Designing a minibinder against ribonuclease VapC

The target is the ribonuclease VapC from the Terrabacteria group, possibly a single domain of the protein.

Target sequence: MFLLDTNVISELFRPIPNPAVLAWYDQTPKRELFLSAITVAELDQGVALLPEGRRKEGLRAAVTTLVEMDFRDRVLSFDLEAAWQYGVLVEARSRQGLSVSVNDALIAAIALSRRCVVVTRNQKDFCGVAALQIFNPFEAAESGDADGSDD

Starting binder sequence: MLEEAKERLRRMQAEGASFEELQAYLREAYANPELRDEIYNDTSGEASRLIRSVKKQMPDSAQ

Co-folded model of the target and the binder:
Amino acid sequence: MFLLDTNVISELFRPIPNPAVLAWYDQTPKRELFLSAITVAELDQGVALLPEGRRKEGLRAAVTTLVEMDFRDRVLSFDLEAAWQYGVLVEARSRQGLSVSVNDALIAAIALSRRCVVVTRNQKDFCGVAALQIFNPFEAAESGDADGSDD
Amino acid sequence: MLEEAKERLRRMQAEGASFEELQAYLREAYANPELRDEIYNDTSGEASRLIRSVKKQMPDSAQ
Repeated sequence: MFLLDTNVISELFRPIPNPAVLAWYDQTPKRELFLSAITVAELDQGVALLPEGRRKEGLRAAVTTLVEMDFRDRVLSFDLEAAWQYGVLVEARSRQGLSVSVNDALIAAIALSRRCVVVTRNQKDFCGVAALQIFNPFEAAESGDADGSDD
Repeated sequence: MLEEAKERLRRMQAEGASFEELQAYLREAYANPELRDEIYNDTSGEASRLIRSVKKQMPDSAQ
């Protein structure tokens, strides 16, 4: 199970997405891909802050389609099981002197409770948690170098 | 079912179907549980790329 963070989702909808991220997303069975409700809230906040108009409505439609069609029944909540992981995670990072964003801590707690691999561009935002598995699809592009080549 | 759905969607694009027509077909495809399961289990990447190409045709979406 892969839990995609907001930056990975946002990359997929850029005009020219990173080819390695696209390739990974396209070749991974969608049944293995999950969002957290935290990511959905972040996407919805982005919509809510736009001025009224066609751009806001277009983005709202895109977020709705993502949640209701692409990730139907695959949006994970911050539930009681995740809540028990949250305290363990925050304590472990605090002992290492590492700060943690609340949203990142909530996402990591969900991933621990559901045994997901966190898919992210920013591995450092999730480091210091030994049981947490992390995958960065952006790093595959760096080794490829021919990614986005104009051949 | 998936191959037929992909072929129909490609044909609609080639014939110049509007974004609204393409989106309506996608919504219909996802409403079918058997076809939806085939879309979710696809590992070839073809369904994913085709669906994304439709979303990029949104008239007012720069992103």

All the structures and outcomes here are computed predictions, and none has been tested by experiment.

We begin with Y30F and R49E in the binder, and relative to the starting design, predicted binding deteriorates. The binder's Tyr30 originally rests against the target's Met69 and hydrogen-bonds to its Asp70, while the binder's Arg49 lies against the target's Asp26. Phenylalanine lacks the hydroxyl for that bond, and glutamate brings a negative charge toward an aspartate. Either might matter, but the variant cannot be placed reliably on the target, so we cannot inspect its contacts.

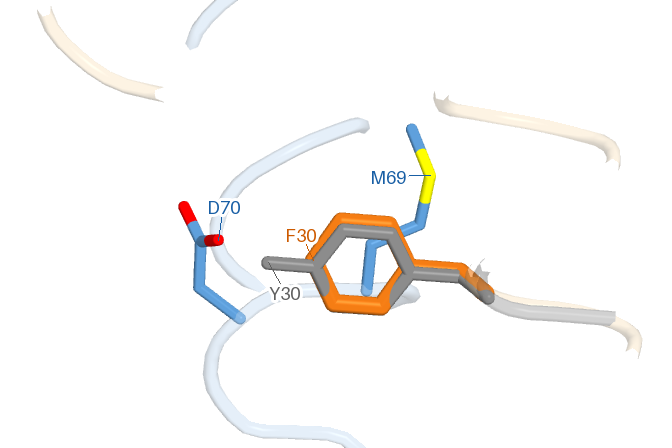
Y30F, overlaid on the earlier pose beside the target's Met69 and Asp70, with the old side chain gray, the new one orange and target residues blue. Here and below, any dashes link polar atoms that lie close in one sampled model; the text goes by what most predictions agree on, which may be fewer bonds.

For the variant with A31G and R49E, the interface is also predicted to bind worse, and its placement is again uncertain. The binder's Ala31 has no steady contact with the target, but it sits in the second helix, which glycine could loosen. Since R49E is here too, we cannot assign the blame. The starting design remains the current lead.

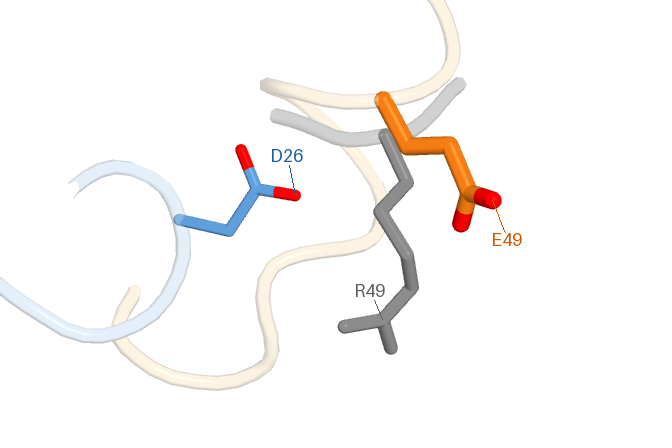
R49E beside the target's Asp26.

What the variant with R49E and P59A does to predicted binding is improve it greatly. The binder's Pro59, in the fourth helix, has no steady target contact, whereas Ala59 nestles against the target's Phe13 and Leu59. Glu49 only grazes the target's Asp26. Elsewhere, the binder's Phe19 gains contact with the target's Arg54, Glu57 and Gly58, although the binder's Tyr40 loses a backbone hydrogen bond and its Met58 leaves the target's Gly58.

Proline disrupts helices, so alanine plausibly lets this stretch settle against a hydrophobic patch. The earlier results with R49E point toward P59A, but neither is tested alone. Both are carried forward in the new lead.

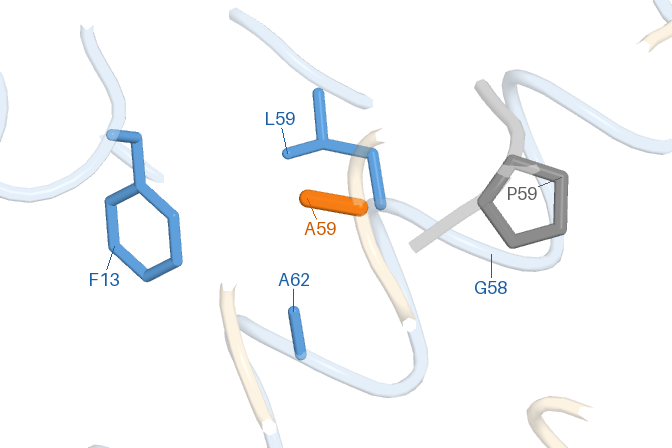
P59A among the target's Phe13, Gly58, Leu59 and Ala62, with the old binder overlaid on the new pose.

Our model suggests that N41D, K56R and S61Q together leave recognition of the target about the same. Binder position 41 trades a hydrogen bond to the target's Arg31 for a salt bridge. Arg56 keeps the lysine's hydrogen bond to the backbone of the target's Arg14 and adds one to that of Pro15, while position 61 stays peripheral. The binder's Thr43 and Arg52 lose contact with the target's Pro29 and Tyr25, respectively, so gains and losses may cancel. We keep the current lead.

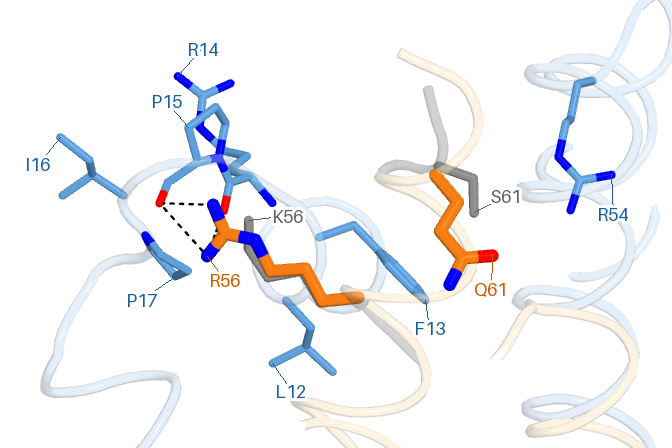
K56R and S61Q, with the target's Leu12 through Pro17 and Arg54.

With Q23E and D60N, predicted binding persists essentially unchanged. The binder's Gln23 hydrogen-bonds to the target's Thr65 and to the backbone of its Ala61. Glutamate gives up those bonds but still lies against both residues, which suggests that the bonds are dispensable. Asn60 just brushes the target's Arg55, where the aspartate had no steady contact. Neither substitution is kept.

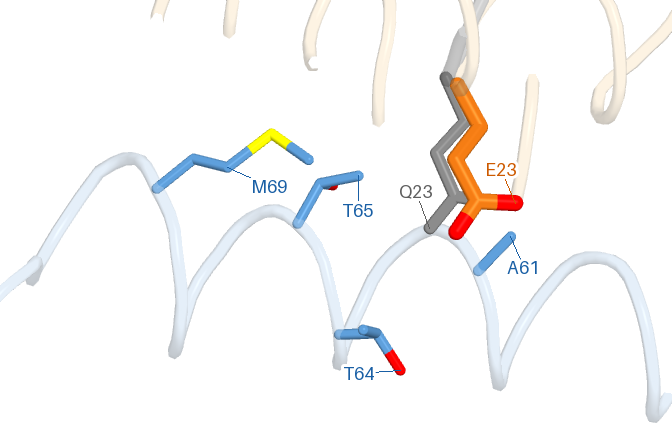
Q23E near the target's Ala61, Thr64, Thr65 and Met69.

For the variant with Y40R, G45S and S48G, the interface is predicted to bind far worse, and no dependable arrangement emerges. In the current lead, the binder's Tyr40 touches the target's Lys30 and Asp70 and hydrogen-bonds to the backbones of Lys30 and Met69. The binder's Ser48 hydrogen-bonds to the target's Asp26 and Lys30. The variant thus removes a well-connected ring and a hydroxyl, and also replaces a flexible loop glycine that skims the target. Any of these could contribute.

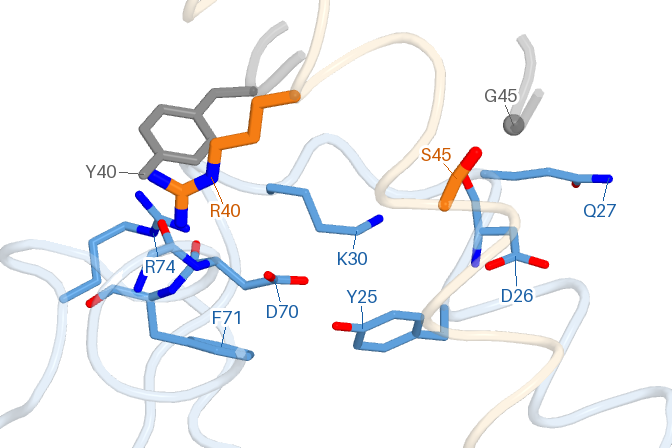
Y40R and G45S, overlaid on the earlier pose near the target's Asp26, Gln27, Lys30, Met69 and Asp70.

What R27K with M58Y does to predicted binding is reduce it sharply. Locally, little changes: the binder's Lys27 still meets the target's Met69, and its Tyr58 still meets the target's Ala61 and Ala62. But the binder's Phe19 comes away from the target's Arg54, Glu57 and Gly58. One reading is that a rigid ring at position 58 fits this surface less well than flexible methionine and displaces the neighboring helix, though R27K may share the responsibility.

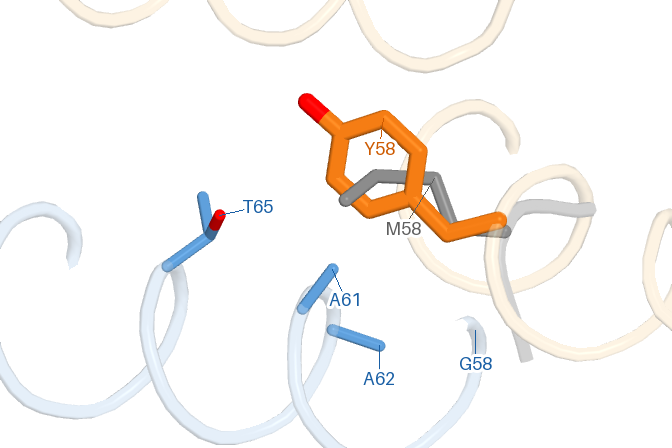
M58Y beside the target's Gly58, Ala61, Ala62 and Thr65.

Our model suggests that E20T with K55A severely hinders recognition of the target. The binder's Glu20 forms a salt bridge with the target's Arg54, which threonine cannot replace. The binder's Lys55 stretches across the target's Phe13, Thr65 and Leu66 to pair with Asp70, whereas alanine reaches only Phe13 and Ala62. The binder's Phe19 and Gln23 lose contacts too. Removing charge pairs from separate helices probably loosens the whole fit.

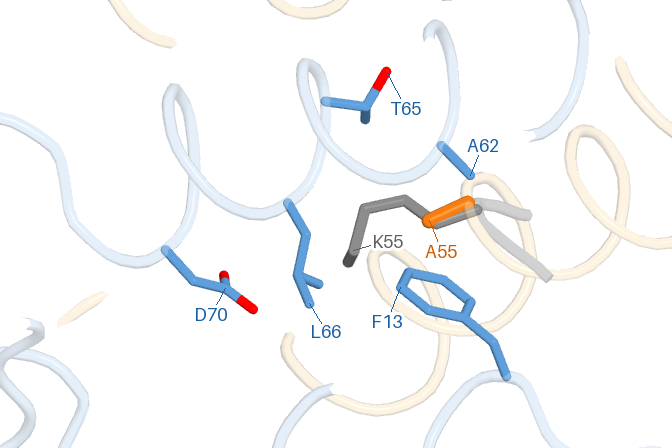
K55A among the target's Phe13, Ala62, Thr65, Leu66 and Asp70.

With E20N and E49R, predicted binding deteriorates steeply. Restoring arginine at binder position 49 restores its contact with the target's Asp26, but neutral Asn20 loses the salt bridge to the target's Arg54, and the binder's Phe19 again slips away from the target's Arg54, Glu57 and Gly58. Both replacements of Glu20 coincide with Phe19 losing contacts, so I suspect the charge pair helps hold that ring in place, although neither replacement comes alone.

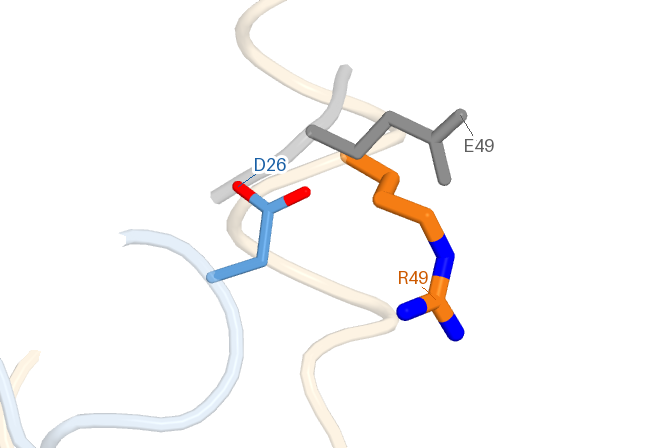
E49R beside the target's Asp26.

For the variant with Q23N, I51L and K55R, the interface is predicted to bind much worse. The binder's Arg55 keeps the lysine's contacts and adds hydrogen bonds to the target's Thr65. The shorter Asn23 loses the glutamine's hydrogen bonds, and position 51 still only grazes the target's Asp70. Meanwhile, the binder's Phe19, Tyr30 and Tyr40 each lose a contact. Because Glu23 gave up the same bonds without a predicted cost, these scattered losses may matter more, but the contacts do not identify a culprit.

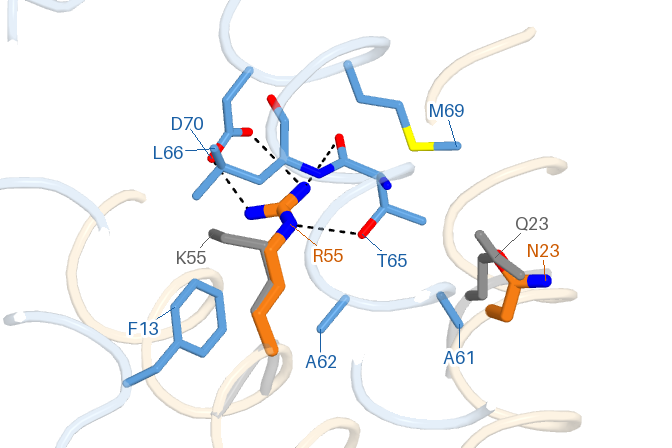
K55R and Q23N near the target's Phe13, Ala61, Thr65, Leu66 and Asp70.

What the variant with F19E, R36E and M58F does to predicted binding is reduce it drastically, leaving no trustworthy model of the complex. The binder's Phe19 normally covers the target's Arg54, Glu57, Gly58 and Ala61, and glutamate would put a charge where that ring lies. Position 58 again receives an aromatic group. R36E looks attractive on paper, since the binder's Arg36 sits against the target's like-charged Arg72, but any benefit is invisible in this company.

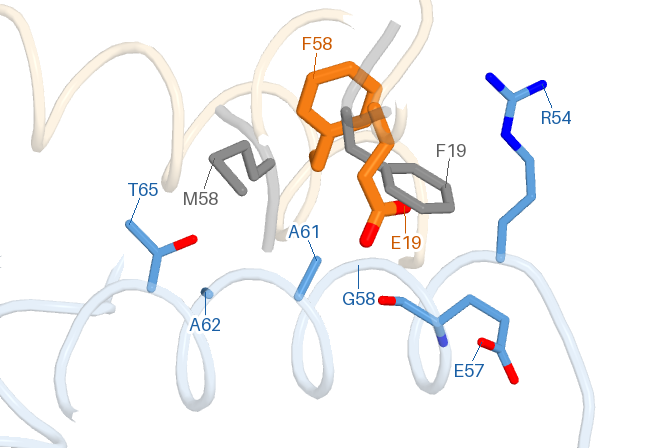
F19E and M58F beside the target's Arg54, Glu57, Gly58, Ala61, Ala62 and Thr65.

Our model suggests that Q23E, N41D and K55Y together enhance recognition of the target. The binder's Tyr55 spreads across the target's Phe13, Ala62, Thr65, Leu66 and Asp70, replacing the lysine's salt bridge to Asp70 with a hydrogen bond. A ring with a polar tip suits a hydrophobic patch with an acid at its edge. The binder's Asp41 pairs with the target's Arg31, and its Glu23 stays against the target's Ala61. The binder's Arg27 also gains a salt bridge to the target's Glu68, while its Tyr40 lets go of the target's Lys30.

Q23E and N41D each appeared in a variant with little predicted effect, so tyrosine is the likeliest contributor, though it is not isolated. All three substitutions go into the new lead.

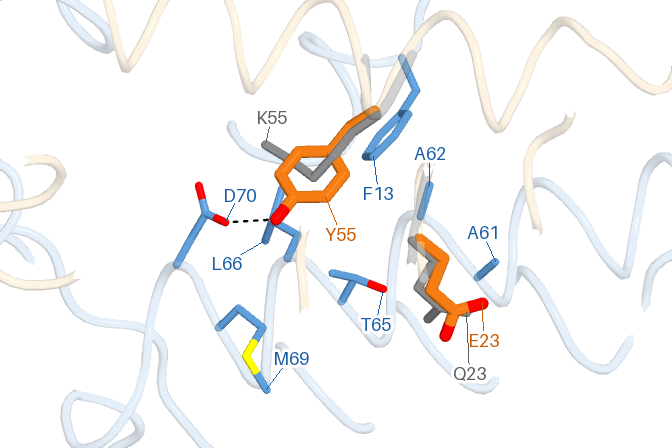
K55Y and Q23E among the target's Phe13, Ala61, Ala62, Thr65, Leu66, Met69 and Asp70.

With R52F, K56L and M58V, predicted binding falls far below that of the current lead, and the binder's position becomes uncertain. The binder's Arg52 lies against the target's Leu22 and forms a salt bridge with its Asp26, while the binder's Lys56 hydrogen-bonds to the backbone of the target's Arg14. Hydrophobic side chains can supply neither polar interaction. Valine at position 58 is also shorter than methionine and less comfortable in a helix, so there are several plausible causes.

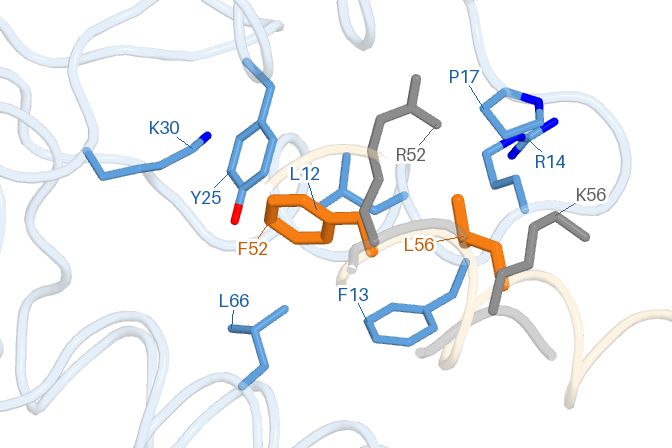
K56L and R52F, overlaid on the earlier pose near the target's Leu12, Phe13, Arg14, Pro17 and Tyr25.

For the variant with R36P, E49S and M58N, the interface is predicted to bind far worse, with no reliable placement. Proline may distort the binder's third helix where Arg36 meets the target's Arg72. Asparagine offers a polar amide to the target's Ala61 and Ala62, where methionine offers a nonpolar chain. The binder's Glu49 now hydrogen-bonds to the target's Asp26 through its backbone, which serine could also do, so that change is harder to fault.

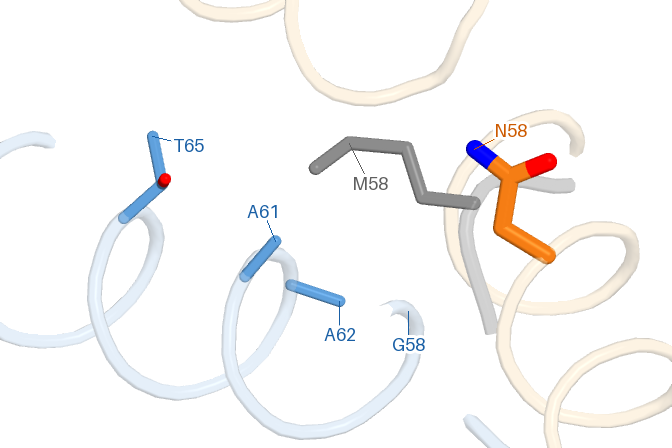
M58N, overlaid on the earlier pose beside the target's Gly58, Ala61, Ala62 and Thr65.

What R36E, T43Q and Y55H do to predicted binding is reduce it greatly, and again the complex is unresolved. Histidine is smaller and more polar than the binder's Tyr55, and may be unable to cover the target's Phe13 and Leu66 while reaching its Asp70. The binder's Thr43 is only a glancing contact for the target's Gln27. Reversing the charge at binder position 36 once more brings no visible rescue, though its own effect remains unknown.

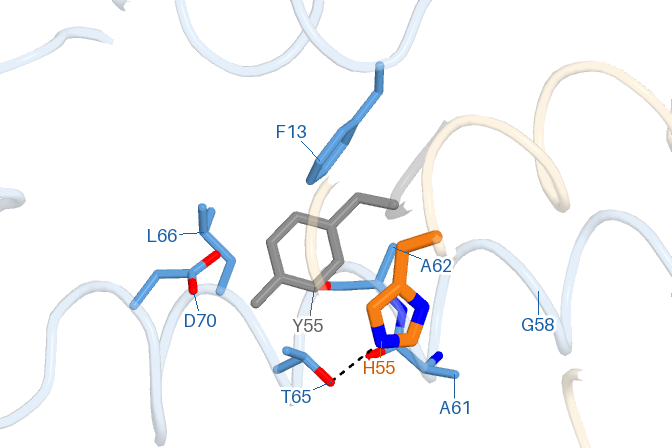
Y55H among the target's Phe13, Ala62, Thr65, Leu66 and Asp70.

Our model suggests that F19Y, R27A and E49D strongly hinder recognition of the target. The binder's Tyr19 touches the same residues as the phenylalanine. Ala27, however, keeps only the target's Met69, losing its Thr65 and the salt bridge to its Glu68. The binder's Asp49 remains near the target's like-charged Asp26 but lacks the backbone hydrogen bond. Several contacts shift nearby, and the binder's Ser48 loses its bond to the target's Lys30. The changes at 27 and 49 look the likelier causes.

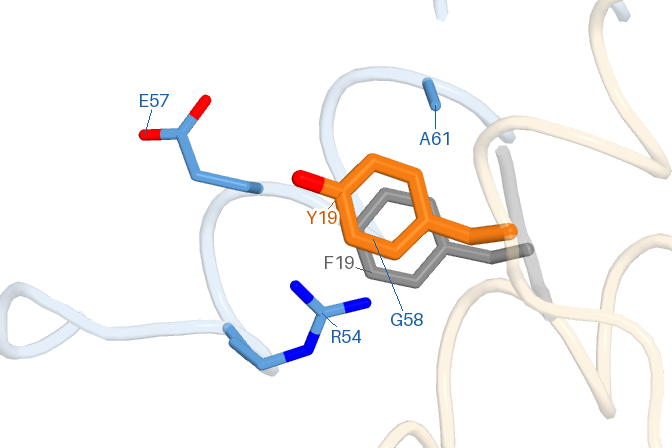
F19Y beside the target's Arg54, Glu57, Gly58 and Ala61.

With F19V, D41K and K56R, predicted binding deteriorates. The binder's Val19 reaches only the target's Gly58, leaving most of the ring's footprint empty. Lys41 loses the salt bridge to the target's Arg31, as we would expect when the charges match. The binder's Arg56 still hydrogen-bonds to the target's backbone, at Leu12 and Arg14, and it appeared earlier without a net predicted cost, so I lean toward the other two substitutions as the explanation.

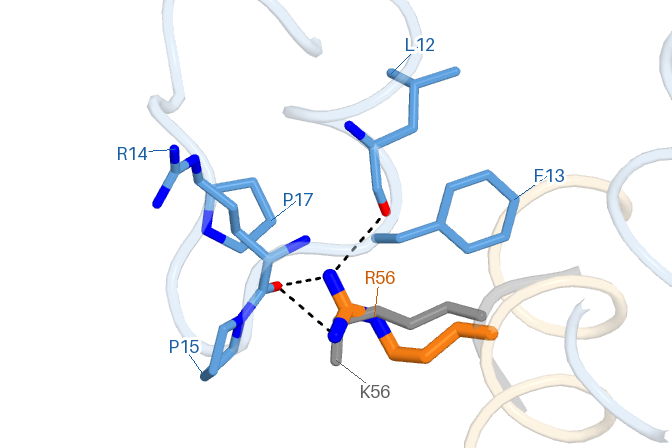
K56R near the target's Leu12, Phe13, Arg14, Pro15 and Pro17.

For the variant with S48A, E49L and A62R, the interface is predicted to bind worse. The binder's Ala48 still touches the target's Asp26 but has no hydroxyl to bond with it or with Lys30. Leu49 removes a charge repulsion, yet hardly reaches Asp26. In the binder's terminal loop, Ala62 fits against the target's Arg54 and Arg55, whereas arginine merely brushes Arg54, perhaps repelled by those positive charges.

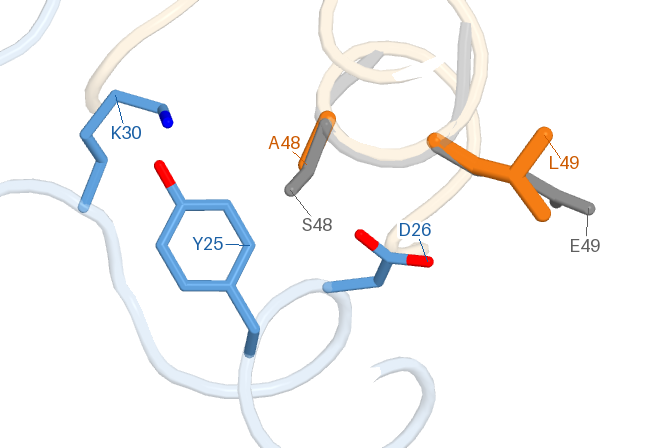
S48A and E49L beside the target's Tyr25, Asp26 and Lys30.

What the variant with Y30V, E49Y and M58L does to predicted binding is reduce it severely, and the model cannot settle on a placement. Valine lacks the reach and hydroxyl with which the binder's Tyr30 engages the target's Met69 and Asp70. Tyrosine adds bulk beside the target's Asp26, and leucine puts a branched chain against the target's Ala61 and Ala62. We cannot separate these effects, and the current lead stands.

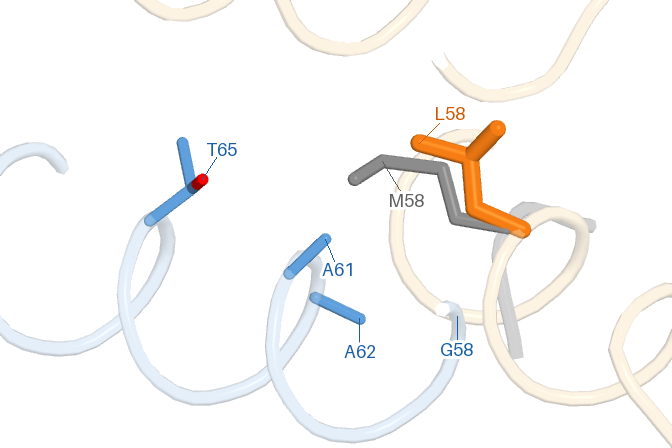
M58L, overlaid on the earlier pose beside the target's Gly58, Ala61, Ala62 and Thr65.

The best design overall therefore carries Q23E, N41D, R49E, K55Y and P59A. It is predicted to bind far better than the starting design, and its interface is modelled with confidence.

Final binder sequence: MLEEAKERLRRMQAEGASFEELEAYLREAYANPELRDEIYDDTSGEASELIRSVYKQMADSAQ

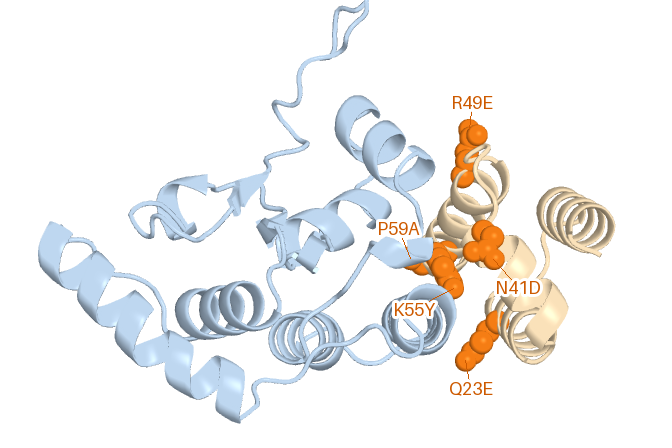
The whole final complex, with the target pale blue, the binder pale orange and the side chains that differ from the start as orange spheres.

So what does this target want? Remembering that the substitutions all come in groups, the predictions favor a close fit over the target's Phe13, Leu59, Ala61, Ala62 and Leu66. The binder provides it with tyrosine at 55, whose hydroxyl reaches the target's Asp70, flexible methionine at 58, and small, helix-friendly alanine at 59. The predictions also favor phenylalanine at 19 over the target's Gly58, and tyrosines at 30 and 40 beside its Met69 and Asp70.

Around these, they favor complementary charges: the binder's Glu20 for the target's Arg54, Arg27 for Glu68, Asp37 and Asp41 for Arg31, and Arg52 for Asp26. The binder's Ser48 supplies a hydroxyl to the target's Asp26 and Lys30, and a long basic side chain at 56 reaches the backbone of the target's Arg14.

The predictions argue against proline at binder position 59, shrinking the aromatic side chains, or stripping away these polar partners, and every variant that replaces Met58 is predicted to bind far worse. Finally, an apparent repulsion is not necessarily worth repairing. The binder's Arg36 and Glu49 both sit near like charges on the target, yet no variant that replaces either one improves predicted binding.